How Side-Chain Changes Alter an Antibody's Fit to a DUF7210 Domain-Containing Protein

The target was a DUF7210 domain-containing protein, and the binder was an antibody Fv made of one heavy and one light variable domain. Residues are numbered sequentially along each chain, not by an antibody numbering scheme.

Target sequence: MKLKAIKPIYIGGDVVVEGREFETNEQHGRELERKGYAVEVEIMDAAEPAEPAEPVEAVNSDKGKKGKK
Starting antibody sequence: VH: EVQLVESGGGLVQPGGSLRLSCAASEFTISDSDMSWVRQAPGKGLEWVSVIFKSGIIFYADSVKGRFTISRDNSKNTLYLQMNSLRAEDTGVYYCARMYFGRIDYWGQGTLVTVSS VL: DIQMTQSPSSLSASVGDRVTITCQASQDVLNGLNWYQQKPGKAPKLLIFDISKLYTGVPSRFSASGSGTDFTFTISSLQPEDIATYYCHQMFDIKFTFGQGTRLEIK

Co-folded model of the target and the binder:
Amino acid sequence: MKLKAIKPIYIGGDVVVEGREFETNEQHGRELERKGYAVEVEIMDAAEPAEPAEPVEAVNSDKGKKGKK
Amino acid sequence: EVQLVESGGGLVQPGGSLRLSCAASEFTISDSDMSWVRQAPGKGLEWVSVIFKSGIIFYADSVKGRFTISRDNSKNTLYLQMNSLRAEDTGVYYCARMYFGRIDYWGQGTLVTVSS
Amino acid sequence: DIQMTQSPSSLSASVGDRVTITCQASQDVLNGLNWYQQKPGKAPKLLIFDISKLYTGVPSRFSASGSGTDFTFTISSLQPEDIATYYCHQMFDIKFTFGQGTRLEIK
């Protein structure tokens, strides 16, 4: 389960500040959401949503070729 | 061996200021995450502040806005500037080195007494 | 903030007894749970980290276990030099909260 911290936390000897992403198990992640430490991140291709342009050549996107209209 | 030596404690009136120092030896302070932890007389341990090696800093709510953690890498020294001191800030202040999610070394502490 | 609740607050036991101290976190702390010993007039020292791992040089009579929110610290055969206050400490939430301490005495 991938989450984004909304409060600073210390995991594995590293600080995770507000807005940074991290992974944990499903049960722990749901508890973190309920307690207000994190929110679930929708898992998508790391490429940001395109601004108005279509994907450039060699973009690593599974949907890019089909959607080139 | 790793040593942490605190100094700068003493008696101060409410509203006063003190600066605590923690001289580190046998390791480079900028390569470690460092904390201050305090203990009121006859009471338990209370975390006060952390400075991570990256420079990220956090404070306990009870001291935020009044205390400032810093370090001087050329002197291998950690500091805690304490302003607007209150009676409840009285206690022994420990310098602590953090390593992968634990405190592996503590100083012997310096006593701060805030009293009229 | 994560609250750390130790039980009991104080304990009196005889040399050779098995001693158990519990610590409960208000939220799962992953592996970020440590145990410290503080003898009177001294700085704390690390005994156990990552829930159950003994720090270097710590006698094997000390052990700990647990997961999630419930943790247990044990001295298998109490020795006179074990007189101290014991603290659990979470280092998951950035406000690294200690339990209130358990004072252990020999009767």

The structures and the effects on binding described here were all calculated; none was measured in a laboratory.

The site on the target combined a strand (Ile9, Tyr10, Ile11 and nearby Val15), one face of a helix (His28, Glu31, Leu32, Lys35) and the loops around them (Lys7, Pro8, Gly12, Gly13, Val17, Tyr37). It was largely greasy, with charges along the helix. In the starting model, heavy Phe52 and Phe58 lay against Tyr10, Val15 and Pro8, while heavy Asp33 hydrogen-bonded to Tyr10. Light Phe92 sat among target Ile9, Ile11, His28 and Leu32, and light Ile94 covered Pro8. Each mutant below was compared with the incumbent, the best design up to that point.

The first mutant combined heavy p.Phe52Trp, light p.Phe92Tyr and light p.Ile94Trp. Heavy Phe52 had packed against target Tyr10 and Val15, light Phe92 against the strand and helix, and light Ile94 against Pro8. Together the substitutions were predicted to impair binding, and the starting antibody remained the incumbent. The model offered no trustworthy placement for the new side chains, so contacts cannot explain the result or divide the blame.

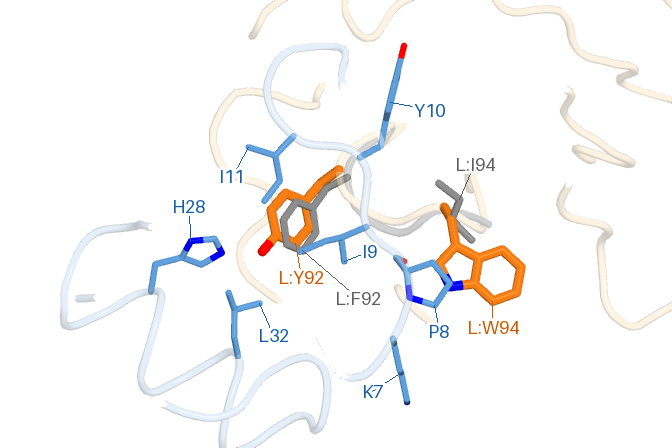
Light p.Phe92Tyr and p.Ile94Trp, laid onto the earlier design's pose, with the old side chains gray, the new ones orange and target residues Lys7, Pro8, Ile9, Tyr10, Ile11, His28 and Leu32 blue. Only one of the repeated predictions is pictured each time, with dashes for its possible hydrogen bonds; the text goes by what most predictions agree on, which may be fewer bonds.

Next came light p.Asp93Leu alone, in the third light-chain loop. Asp93 had hydrogen-bonded to target Tyr37 and rested against it. The mutant outperformed the incumbent in silico and replaced it. Leu93 kept the packing on Tyr37 without the hydrogen bond, and the whole pose shifted, bringing heavy Lys53 into a hydrogen bond with the backbone of Gly13. An uncharged side chain probably suits the ring of Tyr37 better than a charged one.

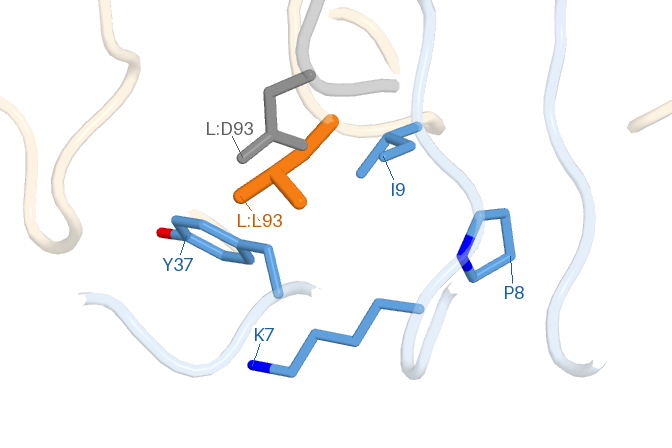
Light p.Asp93Leu beside target Lys7, Pro8, Ile9 and Tyr37.

Three light-chain substitutions followed together: p.Leu30Phe, p.Leu93Ser and p.Lys95Arg. Leu30 had packed on target Glu31, Leu32 and Tyr37, Leu93 had packed on Tyr37, and Lys95 had no lasting contact. The combination was predicted to improve binding, so all three were carried forward. Phe30 reached further, adding His28 and Lys35 to its neighbors, while Ser93 made only slight contact with Pro8 and Tyr37, and Arg95 still touched nothing steadily. The larger aromatic surface of Phe30 may have helped, but the substitutions were not tested separately.

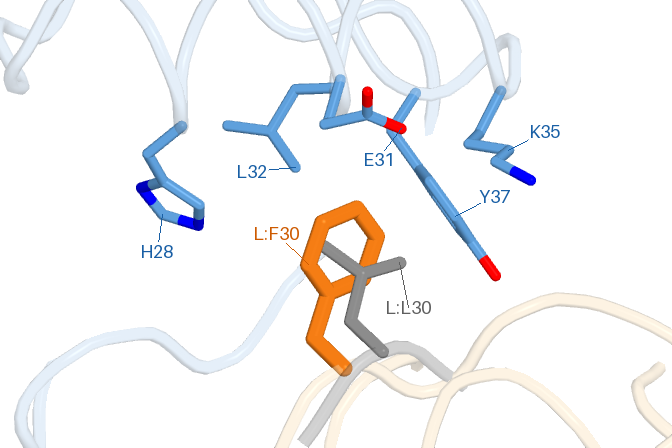
Light p.Leu30Phe beside target His28, Glu31, Leu32, Lys35 and Tyr37.

The following mutant joined heavy p.Phe100Leu and p.Gly101Arg to light p.Phe92Tyr. Heavy Phe100 had packed on target Gly12 and Gly13, heavy Gly101 had brushed Tyr10, and light Phe92 had nestled against Ile9, Ile11, Leu32 and Tyr37. It underperformed the incumbent in silico by a wide margin and was dropped. None of the new residues was placed with confidence, so the cause stays open; a large, charged arginine in place of glycine is one plausible suspect.

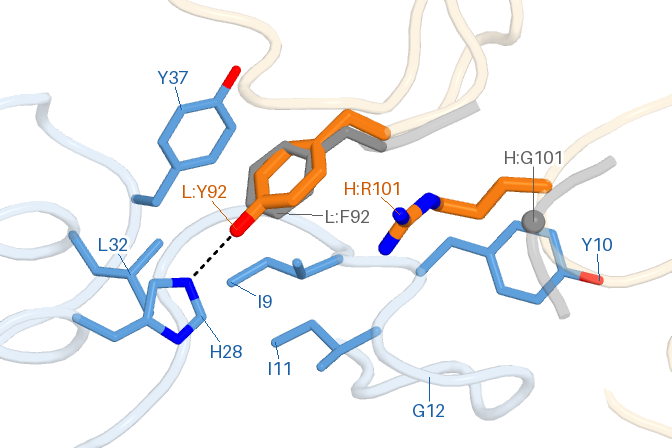
Light p.Phe92Tyr and heavy p.Gly101Arg beside target Ile9, Tyr10, Ile11, Gly12, His28, Leu32 and Tyr37.

Heavy p.Phe58Arg was then tried by itself. In the second heavy-chain loop, Phe58 had packed on target Pro8 and Val17. This single substitution was predicted to be severely harmful, and Phe58 stayed. Arg58 formed a salt bridge with target Glu18 but gave up the packing on Pro8 and Val17. The likely lesson is that a new charge pair did not repay the loss of greasy contact.

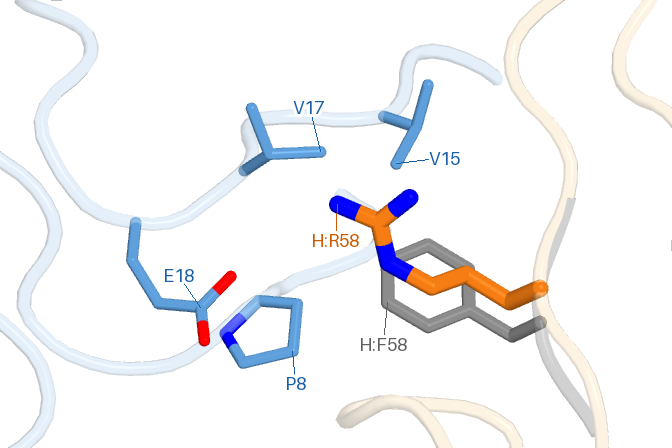
Heavy p.Phe58Arg beside target Pro8, Val15, Val17 and Glu18.

Another triple mutant carried heavy p.Ser54Phe with light p.Ser93Tyr and p.Ile94Phe. Heavy Ser54 had grazed target Val15, and light Ser93 had grazed Pro8 and Tyr37. Light Ile94 had packed on Pro8 and Ile9, with a hydrogen bond between its backbone and that of Pro8. The set was predicted to impair binding greatly, leaving the incumbent in place. With no reliable pose for the new side chains, one can only suspect that three added rings were too bulky for the space.

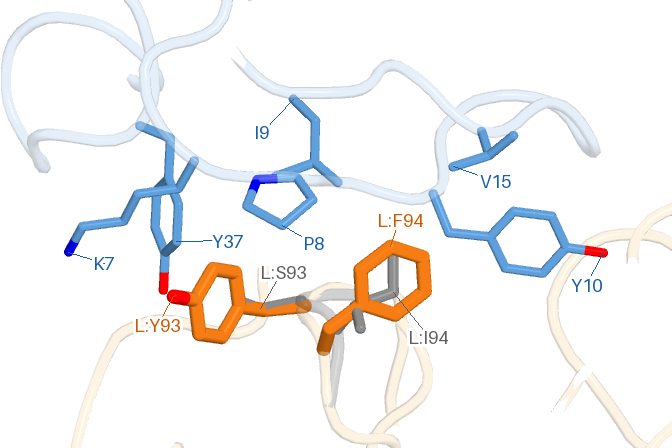
Light p.Ile94Phe and p.Ser93Tyr beside target Lys7, Pro8, Ile9, Tyr10, Val15 and Tyr37.

Heavy p.Ser54Asn, on its own, tested a smaller change at one of those positions, where serine made only marginal contact with target Val15. The substitution was predicted to be harmless, neither gaining nor losing noticeably, and the incumbent was retained. Asn54 touched Val15 just as lightly, which fits the flat result: one small polar residue had replaced another at the edge of the interface.

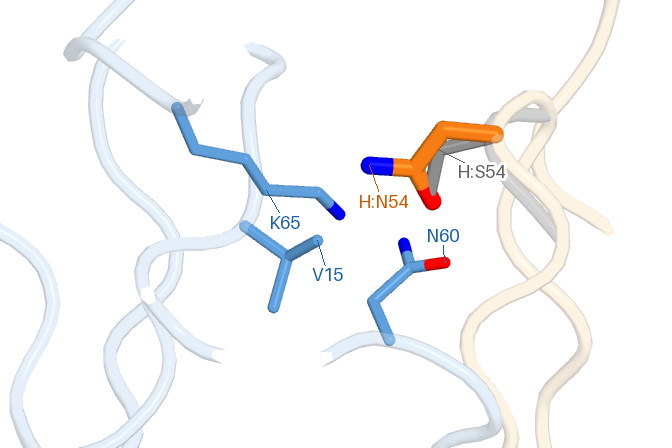
Heavy p.Ser54Asn with the old binder laid onto the new pose, beside target Val15, Asn60 and Lys65.

Heavy p.Phe100Asn isolated a position in the third heavy-chain loop, where Phe100 had packed on target Gly12 and Gly13. Here too the mutant performed about level with the incumbent in silico, and Phe100 was kept. Asn100 exchanged the packing for a side-chain hydrogen bond to the backbone of Gly13, and light Met91 came to rest on Tyr10. The new polar contact probably offset the lost aromatic surface.

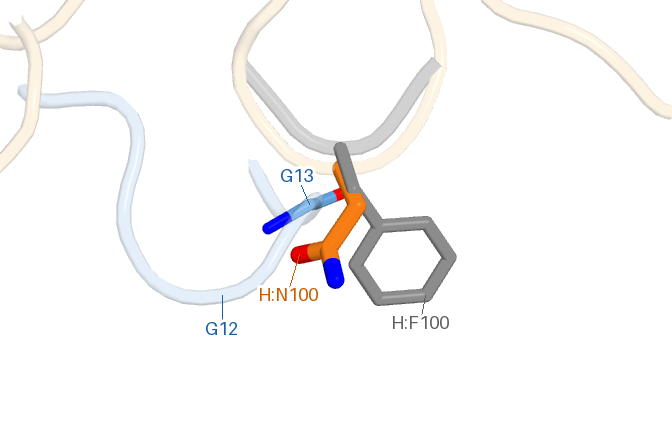
Heavy p.Phe100Asn beside target Gly12 and Gly13.

Heavy p.Ser54Asn then returned alongside light p.Gln27Asn and p.Ser93Met. Light Gln27 had hydrogen-bonded to target Lys7, while heavy Ser54 and light Ser93 had made only faint contacts. This mutant was predicted to improve binding and became the incumbent with all three substitutions. Asn27 now hydrogen-bonded to Tyr37 and to the backbone of Lys35, and packed on Tyr37; Met93 packed on Lys7 and Tyr37; Asn54 still barely met Val15. Since Asn54 had been neutral alone, the gain more likely came from one or both light-chain substitutions, perhaps through Met93's larger nonpolar surface.

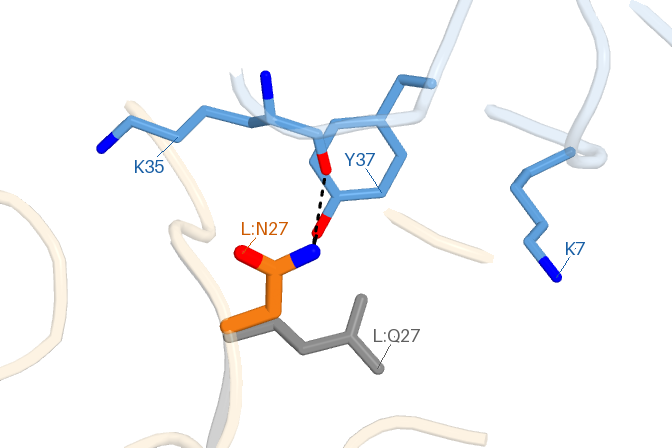
Light p.Gln27Asn beside target Lys7, Lys35 and Tyr37.

The next mutant combined heavy p.Gly101Asn with two reversals in the light chain, p.Asn27Gln and p.Phe30Leu. Gly101 had only skimmed target Tyr10, Asn27 held its bonds to Lys35 and Tyr37, and Phe30 packed on His28, Glu31, Leu32 and Tyr37. Binding was predicted to be much impaired, and the incumbent stood. Asn101 gained hydrogen bonds to the backbones of Tyr10, Gly12 and Gly13, yet Gln27 went back to Lys7, and Leu30 kept only Glu31 and Tyr37. The losses in the light chain may have outweighed the new bonds, though the trio cannot be separated.

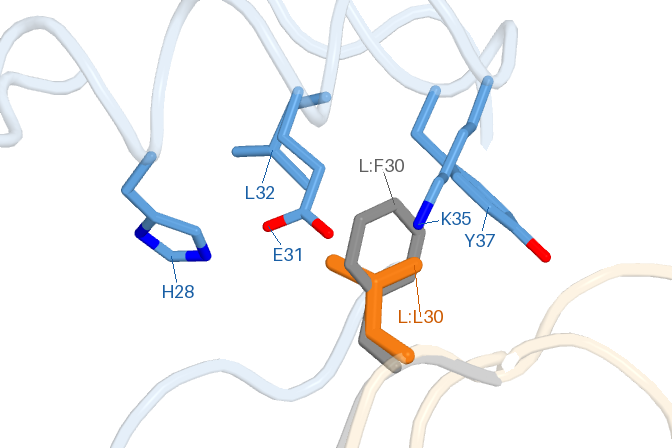
Light p.Phe30Leu with the old binder laid onto the new pose, beside target His28, Glu31, Leu32, Lys35 and Tyr37.

Heavy p.Phe58His and p.Gly101Ala were next paired with light p.Asp28Glu. Phe58 had packed on target Pro8 and Val17, and Gly101 had lightly touched Tyr10. Light Asp28 had formed a salt bridge with Lys35 and a hydrogen bond to Tyr37 through its own backbone, despite lying near the like-charged Glu31. The mutant was far behind the incumbent in silico and was rejected. His58 hardly touched Pro8 and Val17, Ala101 packed on Tyr10, and Glu28 lost the salt bridge while keeping the unfavorable neighbor. Weaker greasy contact at heavy 58 is a likely contributor, in line with the arginine result there.

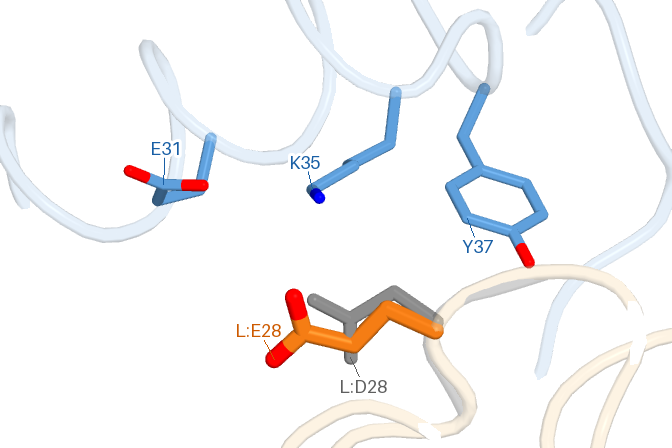
Light p.Asp28Glu beside target Glu31, Lys35 and Tyr37.

Heavy p.Phe52Tyr was a lone substitution at a residue that had packed on target Tyr10 and Val15. It was predicted to be harmful, though not drastically, and Phe52 remained. Tyr52 kept both neighbors, but the pose shifted: heavy Asp33 lost its hydrogen bond to Tyr10, and heavy Met98 and Phe100 lost packing, while light Ile94 gained contact with Tyr10 and Val15. The added polar hydroxyl may have been unwelcome in this greasy patch.

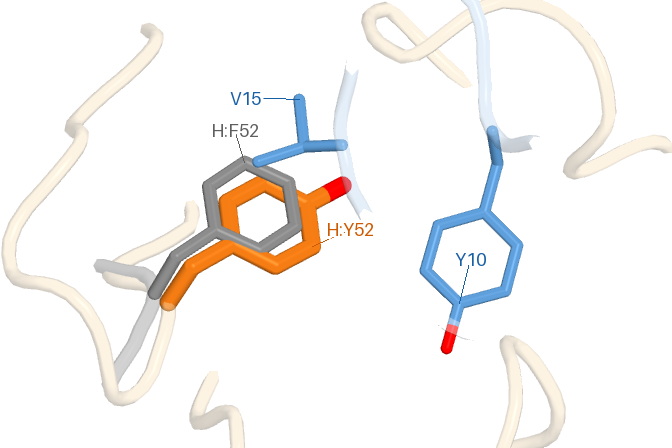
Heavy p.Phe52Tyr with the old binder laid onto the new pose, beside target Tyr10 and Val15.

Heavy p.Asp33Thr, light p.Asn27Tyr and light p.Phe30Thr were introduced together. Asp33 had hydrogen-bonded to and packed on target Tyr10, Asn27 had bonded to Lys35 and Tyr37, and Phe30 had lain along the helix and Tyr37. The combination was predicted to be strongly harmful, so none was kept. The model could not settle the new residues. Shrinking Phe30 to a small polar threonine probably cost packing, but its share is unknown.

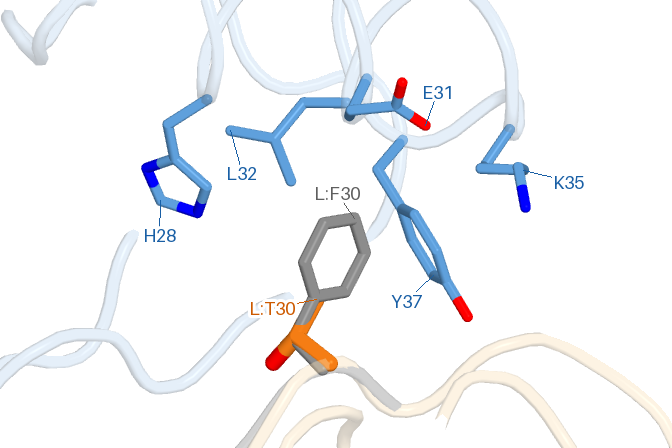
Light p.Phe30Thr laid onto the earlier design's pose, beside target His28, Glu31, Leu32, Lys35 and Tyr37.

In another triple mutant, heavy p.Phe100Ser joined light p.Phe30Pro and p.Phe92Pro. The three phenylalanines had packed, respectively, on target Gly12 and Gly13; on His28, Glu31, Leu32 and Tyr37; and on Ile9, Ile11, Leu32 and Tyr37. In silico it badly underperformed, and the incumbent was unchanged. No dependable new contacts emerged. Three aromatic rings had gone at once, and proline also stiffens a loop's backbone, so either effect could be responsible.

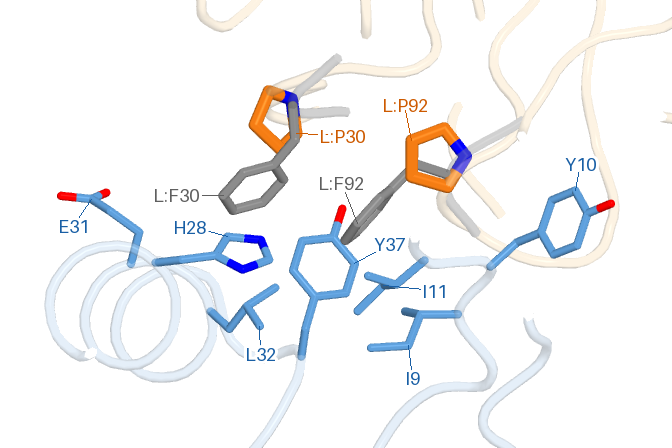
Light p.Phe30Pro and p.Phe92Pro laid onto the earlier design's pose, beside target Ile9, Tyr10, Ile11, His28, Glu31, Leu32 and Tyr37.

Heavy p.Asp33Leu and p.Phe100Val were then combined with light p.Phe92His. Asp33 had bonded to target Tyr10, Phe100 had covered Gly12 and Gly13, and Phe92 had filled the space between strand and helix. Binding was again predicted to be greatly impaired, and the substitutions were discarded. No confident arrangement was found for them. Leucine cannot make a side-chain hydrogen bond, and histidine is more polar than phenylalanine; either may have mattered.

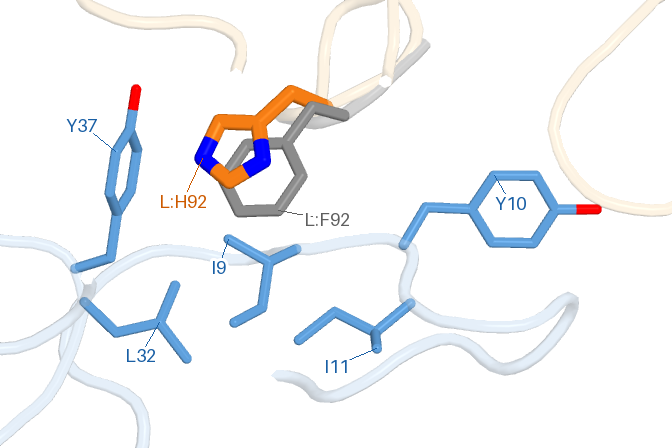
Light p.Phe92His laid onto the earlier design's pose, beside target Ile9, Tyr10, Ile11, Leu32 and Tyr37.

Heavy p.Gly101Pro came with light p.Asp28Asn and p.Phe30Gln. Gly101 had made a glancing contact with target Tyr10, Asp28 had held its salt bridge to Lys35, and Phe30 had packed along the helix. This mutant too was predicted to be far worse than the incumbent, which was kept. Pro101 lost its steady contact; Asn28 hydrogen-bonded to Glu31 but had no charge to pair with Lys35; Gln30 packed only on Glu31 and Leu32. The pose also shifted, moving heavy Phe100 onto Tyr10 and Ile11. Losing the salt bridge and aromatic packing together is a reasonable, unproven explanation.

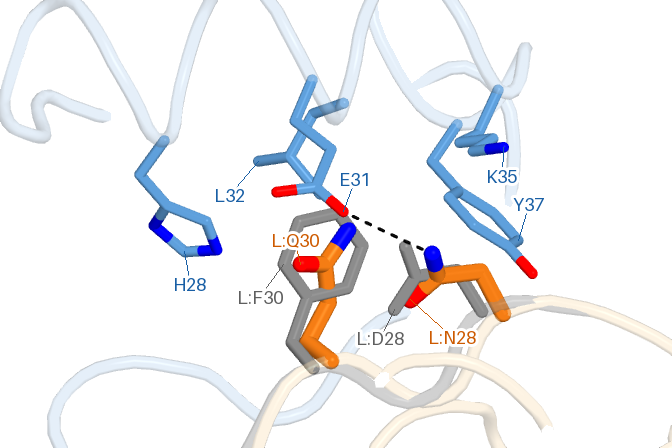
Light p.Phe30Gln and p.Asp28Asn with the old binder laid onto the new pose, beside target His28, Glu31, Leu32, Lys35 and Tyr37.

Heavy p.Ser32Tyr changed a first-loop residue that had no steady contact with the target. The substitution was predicted to be neutral, and Ser32 was retained. Tyr32 found no steady contact either, which probably explains why even a large change in size made little difference.

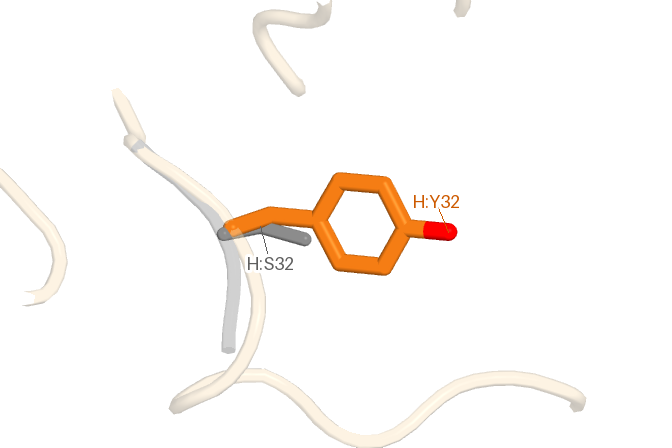
Heavy p.Ser32Tyr, with no target residue close enough to be drawn.

Heavy p.Asp33Asn, light p.Phe30Gly and light p.Phe96Gln formed one more combination. Asp33 had bonded to target Tyr10, Phe30 had packed on the helix and Tyr37, and Phe96 had packed on Tyr10. It was predicted to impair binding severely, and the incumbent survived. The new side chains had no trustworthy positions, but removing two aromatic rings probably stripped away useful nonpolar surface.

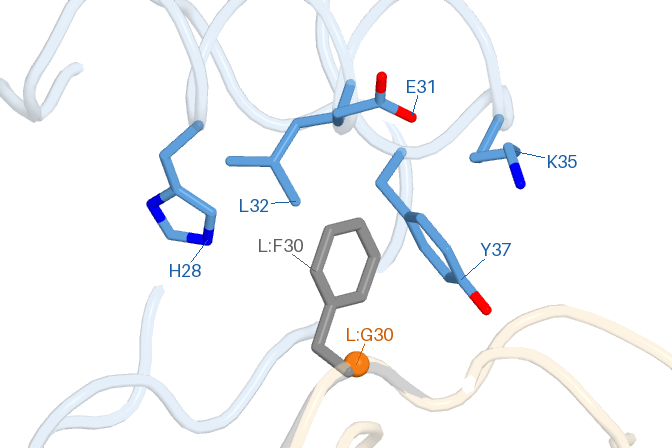
Light p.Phe30Gly laid onto the earlier design's pose, beside target His28, Glu31, Leu32, Lys35 and Tyr37.

The best design overall was therefore the mutant that had brought in light Asn27 and Met93 with heavy Asn54. Relative to the start it carried heavy p.Ser54Asn and light p.Gln27Asn, p.Leu30Phe, p.Asp93Met and p.Lys95Arg, and it was predicted to bind far better.

Final antibody sequence: VH: EVQLVESGGGLVQPGGSLRLSCAASEFTISDSDMSWVRQAPGKGLEWVSVIFKNGIIFYADSVKGRFTISRDNSKNTLYLQMNSLRAEDTGVYYCARMYFGRIDYWGQGTLVTVSS VL: DIQMTQSPSSLSASVGDRVTITCQASNDVFNGLNWYQQKPGKAPKLLIFDISKLYTGVPSRFSASGSGTDFTFTISSLQPEDIATYYCHQMFMIRFTFGQGTRLEIK

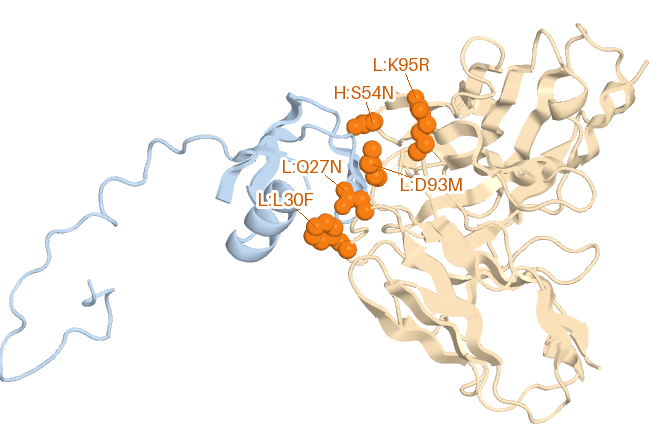
The whole final complex, with the target pale blue, the binder pale orange and the side chains that differ from the start shown as orange spheres.

What the predictions favored was a greasy, aromatic core with a few well-placed polar contacts. The clearest evidence was at heavy 58, where phenylalanine on target Pro8 and Val17 far surpassed arginine, and at heavy 52, where phenylalanine on Tyr10 and Val15 surpassed tyrosine. Light Phe92, between strand and helix, and light Phe30, along the helix, appeared to want aromatic, nonpolar side chains, but their replacements were tested only in combinations. The same doubt applies to keeping light Ile94 on Pro8 and light Phe96 on Tyr10.

Among the polar positions, the predictions leaned toward heavy Asp33 facing Tyr10, light Asp28 paired with Lys35, and light Asn27 reaching Lys35 and Tyr37, again without isolated proof. At light 93, leucine beat aspartate directly, and methionine belonged to the best combination. Heavy 100 accepted asparagine as readily as phenylalanine, and heavy 32 and 54 tolerated the single changes tried. Every mutant that altered heavy Gly101 fared far worse, always with other substitutions present, so caution there is sensible. Above all, the predictions advised against trading greasy contact for charge at heavy 58, and against assuming that a new hydrogen bond or salt bridge will repay what is lost elsewhere.